# A nanobody against the strands of a DUF4352 domain

The surface covered by this nanobody consisted mainly of β-strands, with adjoining loops and a short helical stretch. It belonged to a DUF4352 domain-containing protein from Candidatus Pacearchaeota. Every structure and outcome described here was computed, and none was measured in the laboratory. Residues are numbered sequentially along each chain, without an antibody numbering scheme.

Target sequence: MVEEGVTKFGKNIKLVCDDVNFEASYSAGTISIANTGNVPIFRVSLQMTTGGNYQTKDITEFSGGSSWPTNGLNQGGTFSGTIDVGSAEKIIVSPILIGTSAKGKKTFICGGQYGQELAV

Starting nanobody: QVQLVESGGGLVQAGGSLRLSCAASRRISSNNPIAWFRQAPGKEREFVAKIGWIFGVATYGDSVKGRFTISRDNAEYLVYLQMDSLKPEDTAVYYCAAQKRSGYLVGPEYFGYWGQGTQVTVSS

In silico complex, binder last:
Amino acid sequence: MVEEGVTKFGKNIKLVCDDVNFEASYSAGTISIANTGNVPIFRVSLQMTTGGNYQTKDITEFSGGSSWPTNGLNQGGTFSGTIDVGSAEKIIVSPILIGTSAKGKKTFICGGQYGQELAV
Amino acid sequence: QVQLVESGGGLVQAGGSLRLSCAASRRISSNNPIAWFRQAPGKEREFVAKIGWIFGVATYGDSVKGRFTISRDNAEYLVYLQMDSLKPEDTAVYYCAAQKRSGYLVGPEYFGYWGQGTQVTVSS
């Protein structure tokens, strides 16, 4: 199967990552996320790093993340929740977008340069 | 004219302190993190510090960690770099820059707006 492109706002969803803007903070077991751009953030992915190893979870996989807005964090919105990151030394928070493919809605993780690194 | 404007550079003896200021123009969205970079003669621009506008989360380059402090003024669009325990190797042109979009990678290519720079010279 040839994987079809996922689009949002009339363009390839990977290009929409360039338009996402957000801030994140982690303190005392609480993550805070603010959507400072105009692209809704459907969810966020958390990469938790200990030494040379890492584990990645969607924010809704945490009990404190279950209150993430169902239709995403819209422009100007903020989220705060208790997130147990275990023994992680740092967290990388990456936006997850939702777009349209020929086969329906599909998510895309804006990784790499688009994430926010937080000290634990 | 609608830019980032640095001030506060100058000549200071080693061990001294200096405070740089960055004023953002109305074109710089409150949504763009502000950073300081520096460039010594013959070297590439080096990331110094970054601060977010919403939560005030600060990030530092390894060479300045513990000696430099980035902060912001709640009166909007003012960012400061307090430089303590200055060393001759801190001598450089210091630039204020705004990130094109949020992200943890801090190479110069991720910044879309740049000031003109202010010279800091640390004598021995």
């Amino acid at each position: 199967m040839v994987e079809e492109g996922v689009t949002k706002f009339g363009k390839n969803i990977k290009l929409v990552c360039d338009d996402v803007n957000f801030e994140a903070s982690y303190s005392a077991g609480t993550i805070s996320i603010a959507n400072t751009g105009n692209v809704p953030i459907f969810r966020v992915s958390l990469q938790m790093t200990t030494g040379g190893n890492y584990q990645t979870k969607d924010i809704t996989e945490f009990s404190g993340g279950s209150s993430w807005p169902t239709n995403g964090l819209n422009q100007g919105g903020t989220f705060s929740g208790t997130i147990d990151v275990g023994s992680a030394e740092k967290i990388i928070v990456s936006p997850i977008l939702i777009g349209t493919s020929a086969k329906g809605k599909k998510t895309f993780i804006c990784g790499g340069q688009y994430g926010q690194e937080l000290a634990v | 004219q609608v830019q980032l404007v640095e001030s506060g550079g100058g000549l200071v003896q080693a061990g001294g302190s200096l405070r740089l200021s960055c004023a953002a123009s109305r074109r710089i969205s409150s949504n763009n993190p502000i950073a300081w970079f520096r460039q010594a003669p013959g070297k590439e621009r080096e990331f110094v510090a970054k601060i977010g506008w919403i939560f005030g989360v600060a990030t530092y380059g390894d060479s300045v960690k513990g000696r430099f402090t980035i902060s912001r003024d709640n009166a909007e669009y003012l960012v400061y770099l307090q430089m303590d325990s200055l060393k001759p190797e801190d001598t450089a042109v210091y630039y204020c820059a705004a990130q094109k979009r949020s992200g943890y990678l801090v190479g110069p290519e991720y910044f879309g707006y740049w000031g003109q720079g202010t010279q800091v010279t640390v004598s021995s």

In the starting model, the binder's CDR2 backbone at Trp53, Ile54 and Phe55 hydrogen-bonded to target Glu23, and Phe55 lay across the surrounding strands. CDR3 reached target Asp18, Asn21 and residues 113–117, while CDR1 touched Asn21.

## The loops around Glu23

The first candidate carried proline in place of Asn32, tyrosine in place of Pro33 and tyrosine in place of Arg101. The predicted verdict was a gain, and it became the best design so far. Pro32 settled against target Phe22 and Glu23. Tyr33 lay against target Glu23 and Gln116 and hydrogen-bonded to Gln116 and the Ala24 backbone, a role suited to a ring tipped with a hydroxyl. These CDR1 contacts may have outweighed the loss of Arg101's salt bridge to target Asp18.

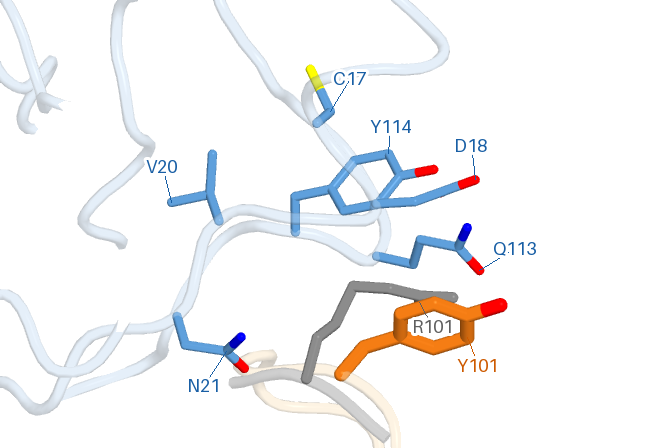
Tyrosine in place of Arg101 near target Asp18, Asn21 and Gln113, with the old side chain gray, the new one orange and target residues blue. These views use one predicted model apiece and draw its polar contacts as dashes; some don't hold up in repeat predictions, and the text doesn't count them.

With isoleucine in place of Pro32 and histidines in place of Trp53 and Tyr104, predicted binding was diminished. His53 kept the backbone bond to target Glu23, and His104 added bonds to the backbone of target Gly112 and Gly115. However, Ile32 made no lasting contact and Tyr33 lost its bond to target Ala24, suggesting that CDR1 had been unseated.

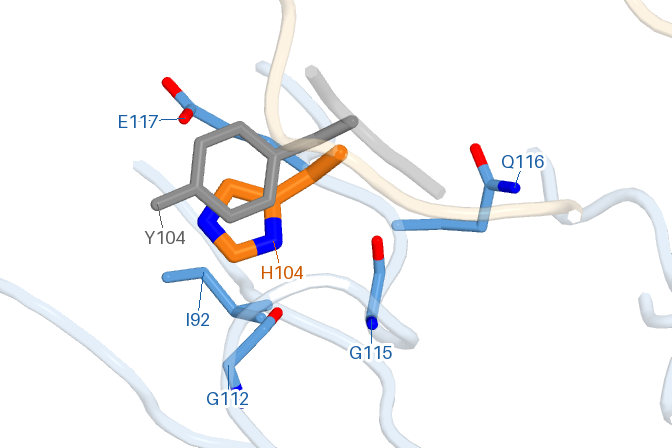
Histidine in place of Tyr104, with target Gly112, Gly115, Gln116 and Glu117.

If alanines were put in place of Pro32, Gly52 and Gly56, binding would probably be severely compromised. No reliable complex emerged. Both glycines had lain at the edge of target Glu23, where even a methyl group might crowd the loop, although removing the proline could also explain the result.

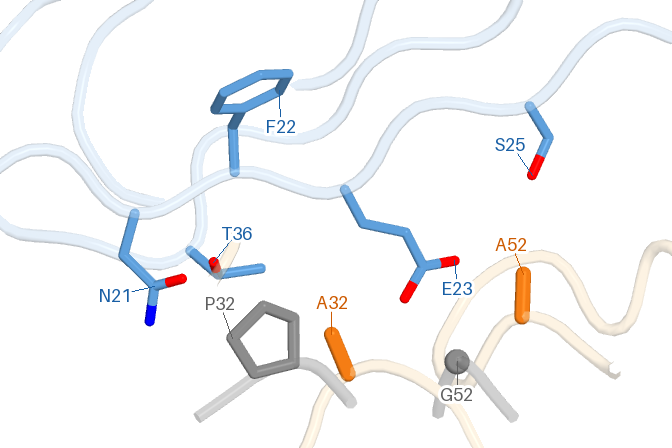
Alanines in place of Pro32 and Gly52, with target Phe22 and Glu23.

Alanine in place of Ser30, with methionine in place of Phe55, was predicted to reduce affinity sharply. The binder could not be placed with confidence. Ser30 had only grazed the target, whereas Phe55 had covered target residues 23–25 and 32–34. A flexible methionine might replace that flat ring poorly, but it was not tested alone.

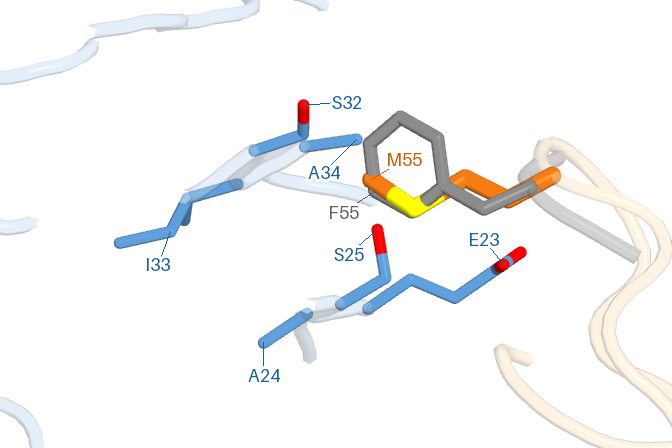
Methionine in place of Phe55, with target Glu23 to Ser25 and Ser32 to Ala34.

## CDR3 and the Gly115 segment

Relative to the best design so far, asparagine in place of Pro32 and glycine in place of Tyr104 made the predicted interaction much weaker. The binding mode became uncertain. The substitutions removed both the proline that met target Phe22 and the ring that rested against target Gln116 and Glu117, and their effects could not be separated here.

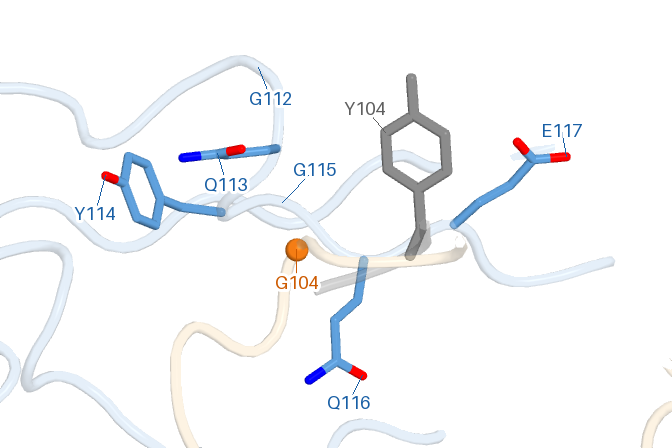
Glycine in place of Tyr104 near target Gly115 to Glu117, with the variant laid onto the earlier design's pose.

The next candidate had valine in place of Ile54, histidine in place of Gly103 and glycine in place of Tyr104. Its modelled hold was firmer, and all three were carried forward. Val54 preserved the contacts with target Glu23 and Ala34, and His103 leaned against target Gln113. Gly104 retained the backbone-to-backbone bond with target Gly115, which requires no side chain. The tyrosine was thus dispensable in this setting, which cast suspicion on Asn32 in the preceding candidate.

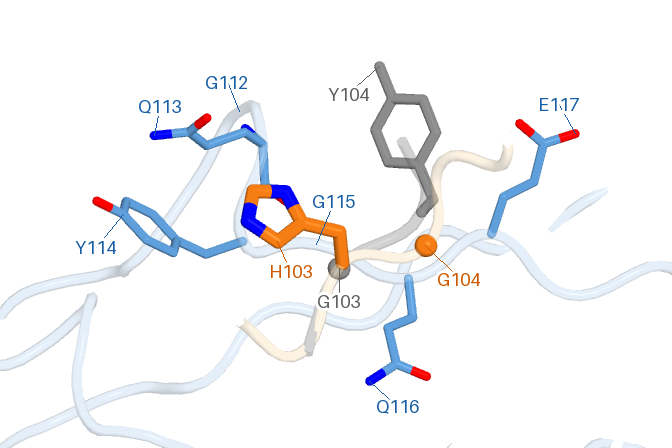
Glycine in place of Tyr104 and histidine in place of Gly103, with target Gln113 to Glu117.

## CDR1 and CDR2 on the central strands

Leucine in place of Pro32, with asparagine in place of Gly52, registered as a large predicted loss. No convincing pose was found. Leucine is nonpolar but cannot constrain a backbone as proline does, and asparagine may have been too bulky beside target Glu23.

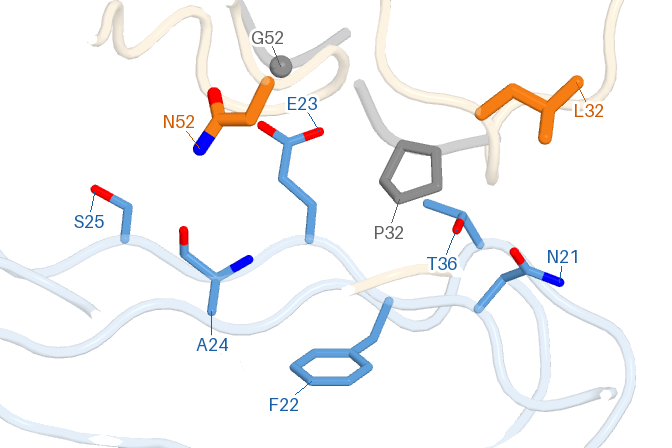
Leucine in place of Pro32 and asparagine in place of Gly52 near target Phe22 and Glu23, with the variant laid onto the earlier design's pose.

In the mutant with tyrosine in place of Ser30, isoleucine in place of Phe55 and valine in place of Gly56, computed binding was greatly diminished. Its position was unresolved. Ser30 had by then acquired a backbone bond to target Thr36, and Phe55 still spanned target Glu23 and residues 32–34. Loss of that aromatic cover was again a plausible cause, as was added bulk at either other site.

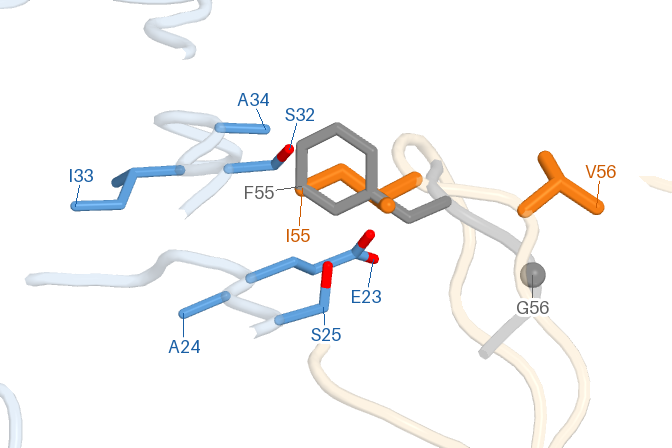
Isoleucine in place of Phe55 and valine in place of Gly56, with target Glu23, Ser32, Ile33 and Ala34.

## The rim of the interface

Were tyrosine put in place of Asn31 and isoleucine in place of Gln99, binding would be expected to improve. Both were retained. Neither position held a steady target contact before or after, so local contacts did not explain the gain. Elsewhere, binder Ser29 gained a backbone bond to target Thr36, and Lys100 bonded to target Asn21 and the Asp18 backbone, perhaps through a shift in the loops.

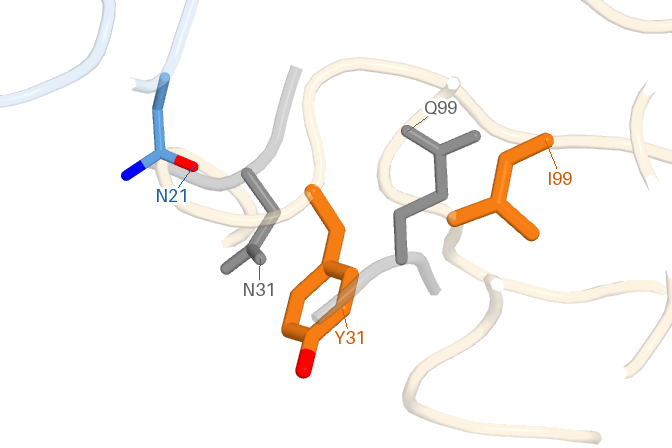
Tyrosine in place of Asn31 and isoleucine in place of Gln99, with target Asn21.

Tryptophan in place of Tyr101, with asparagine in place of Leu105, was classed as enhancing predicted affinity, and this became the best design so far. Trp101 brushed target Glu117 as well as Gln116, and Asn105 came just within reach of target Gln113. A polar residue may suit this rim better than leucine, but such faint contacts explained little.

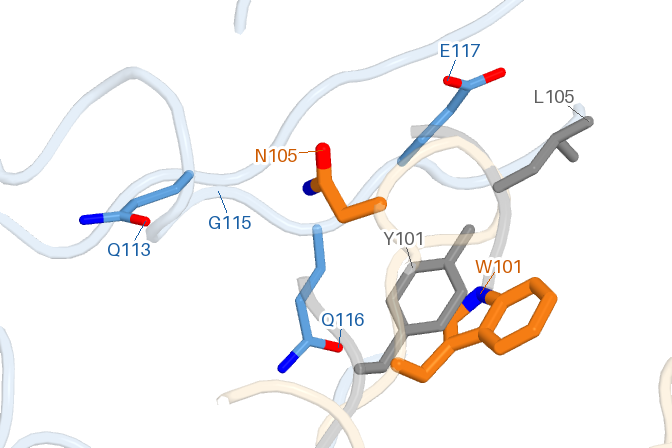
Tryptophan in place of Tyr101 and asparagine in place of Leu105, with target Gln113, Gln116 and Glu117.

Leucine in place of Ser29, alanine in place of Val57 and tyrosine in place of Trp101 together made the modelled interaction weaker. Leu29 lost the hydrogen bonds to target Thr36, and the shorter Ala57 scarcely reached target Ser25. New packing, including Tyr101 against target Tyr114, apparently did not compensate.

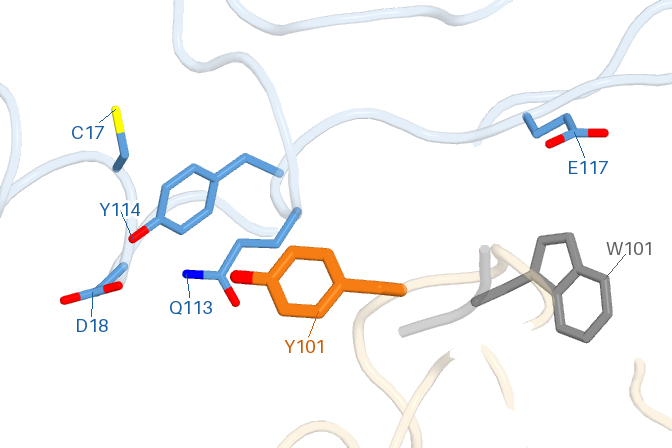
Tyrosine in place of Trp101, with target Asp18, Tyr114 and Glu117.

With only alanine in place of Val57 and tyrosine in place of Trp101, the predicted hold was looser than that of the best design so far. This pair was therefore unfavorable even with Ser29 intact. Ala57 again drew back from target Ser25, Tyr101 merely skimmed target Asp18 and Asn21, and Val54 stopped packing against target Glu23. Binder Ser102 gained hydrogen bonds, seemingly to insufficient effect.

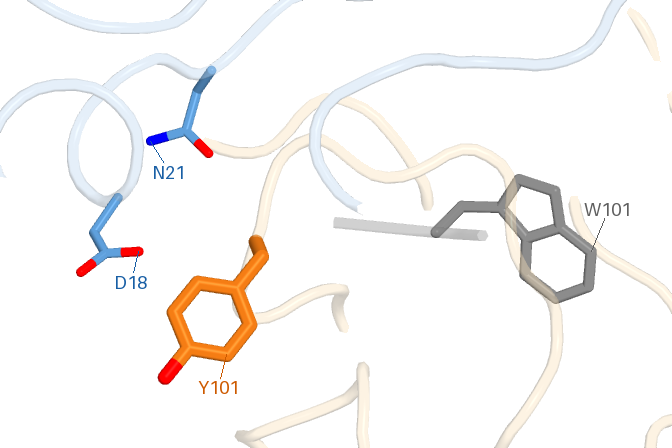
Tyrosine in place of Trp101 near target Asp18 and Asn21, with the old binder laid onto the new pose.

## The Glu23 strand and its flanks

For serine in place of Gly52 and proline in place of Tyr110, the computed verdict was a large loss. No dependable arrangement was obtained. Proline could not reproduce Tyr110's hydrogen bond to the backbone of target Gln113. Serine was also the third side chain at position 52 to accompany such a result, consistent with a need for glycine there.

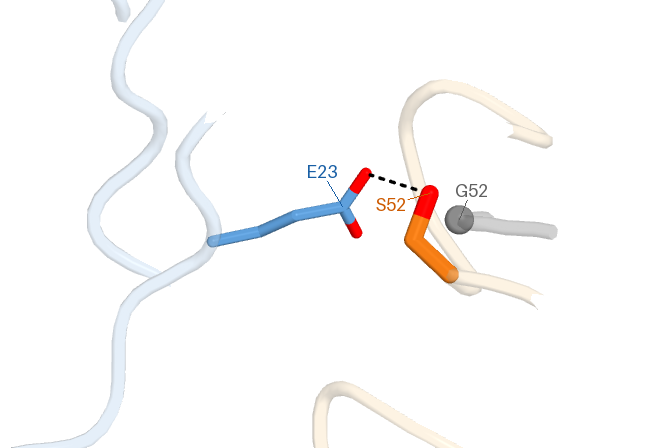
Serine in place of Gly52, with target Glu23.

With isoleucine in place of Tyr33, asparagine in place of Trp101 and threonine in place of Asn105, predicted binding fell steeply. Ile33 kept only a glancing contact with target Gln116, losing the packing against Glu23 and the bonds to Ala24 and Gln116. Positions 101 and 105 remained peripheral, so the missing tyrosine seemed the likeliest cause.

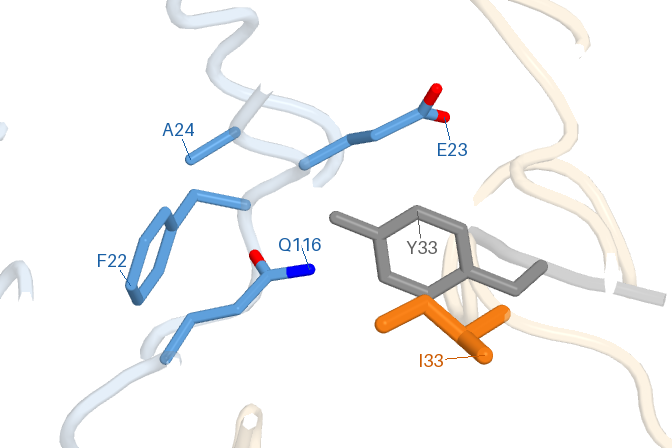
Isoleucine in place of Tyr33, with target Glu23, Ala24 and Gln116.

If the binder had leucine in place of Ser29 and alanine in place of Gly112, binding would probably be compromised. Its position 112 stayed clear of the target, but Leu29 again gave up the bonds to target Thr36, and Tyr33 lost its bond to target Gln116. Although Trp101 and Phe55 gained contacts, the result suggested a preference for a small hydrogen-bonding residue at 29.

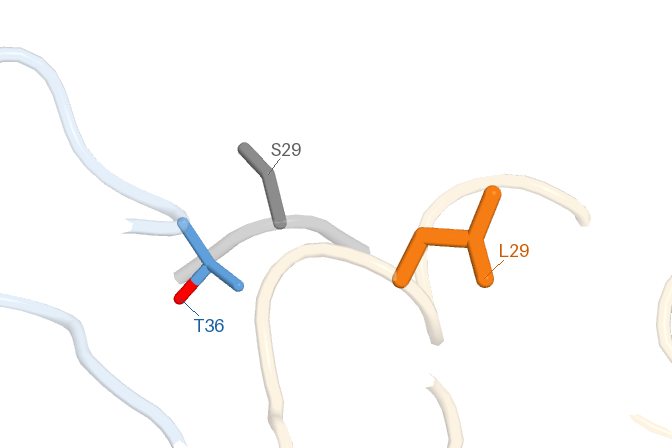
Leucine in place of Ser29, with target Thr36.

Histidine in place of Trp53, glutamine in place of Val54 and histidine in place of Trp101 were together predicted to be strongly affinity-reducing. The backbone bonds to target Glu23 survived, but Gln54 no longer packed against that residue and His101 lost touch with the target. These modest changes did not fully explain so large a decline.

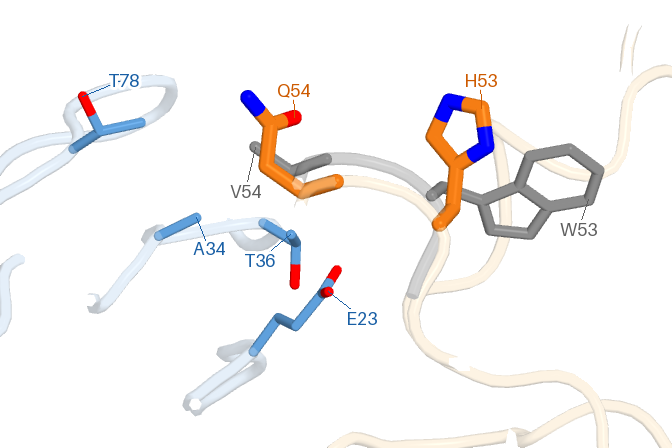
Glutamine in place of Val54 and histidine in place of Trp53, with target Glu23, Ala34 and Thr36.

## The assembled interface

The best design overall was the tenth candidate. It combined Tyr31, Pro32, Tyr33, Val54, Ile99, Trp101, His103, Gly104 and Asn105. Its predicted binding was far better than that of the starting nanobody, although confidence in the interface was only moderate.

Final nanobody: QVQLVESGGGLVQAGGSLRLSCAASRRISSYPYIAWFRQAPGKEREFVAKIGWVFGVATYGDSVKGRFTISRDNAEYLVYLQMDSLKPEDTAVYYCAAIKWSHGNVGPEYFGYWGQGTQVTVSS

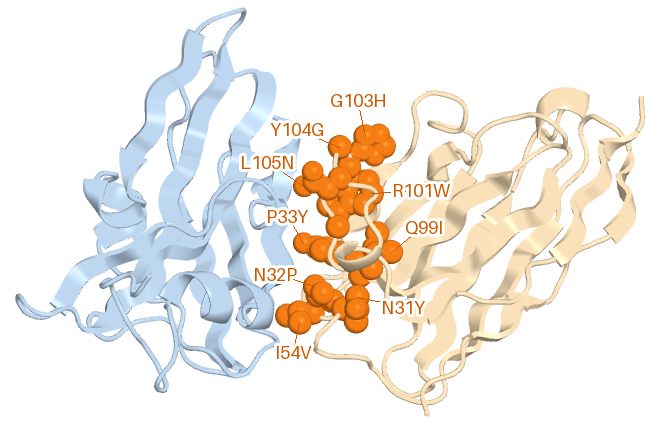
The whole final complex, with the target pale blue, the binder pale orange and side chains that differ from the start shown as orange spheres.

Because substitutions always came in groups, individual preferences remained inferences. The predictions favored a binder built around target Glu23, held by the backbone of binder residues 53–55 and flanked by proline at 32 and a hydrogen-bonding tyrosine at 33. They favored phenylalanine at 55 across target residues 32–34 and Thr78, with compact nonpolar valines at 54 and 57 against target Ala34 and Ser25. At the edges, they favored binder Ser29 and Tyr110, bonded to target Thr36 and Gln113. The starting salt bridge and the ring at 104 appeared expendable. The predictions weighed against replacing Pro32, Tyr33, Trp53 or Phe55, placing leucine at 29, and adding side chains at Gly52 or Gly56.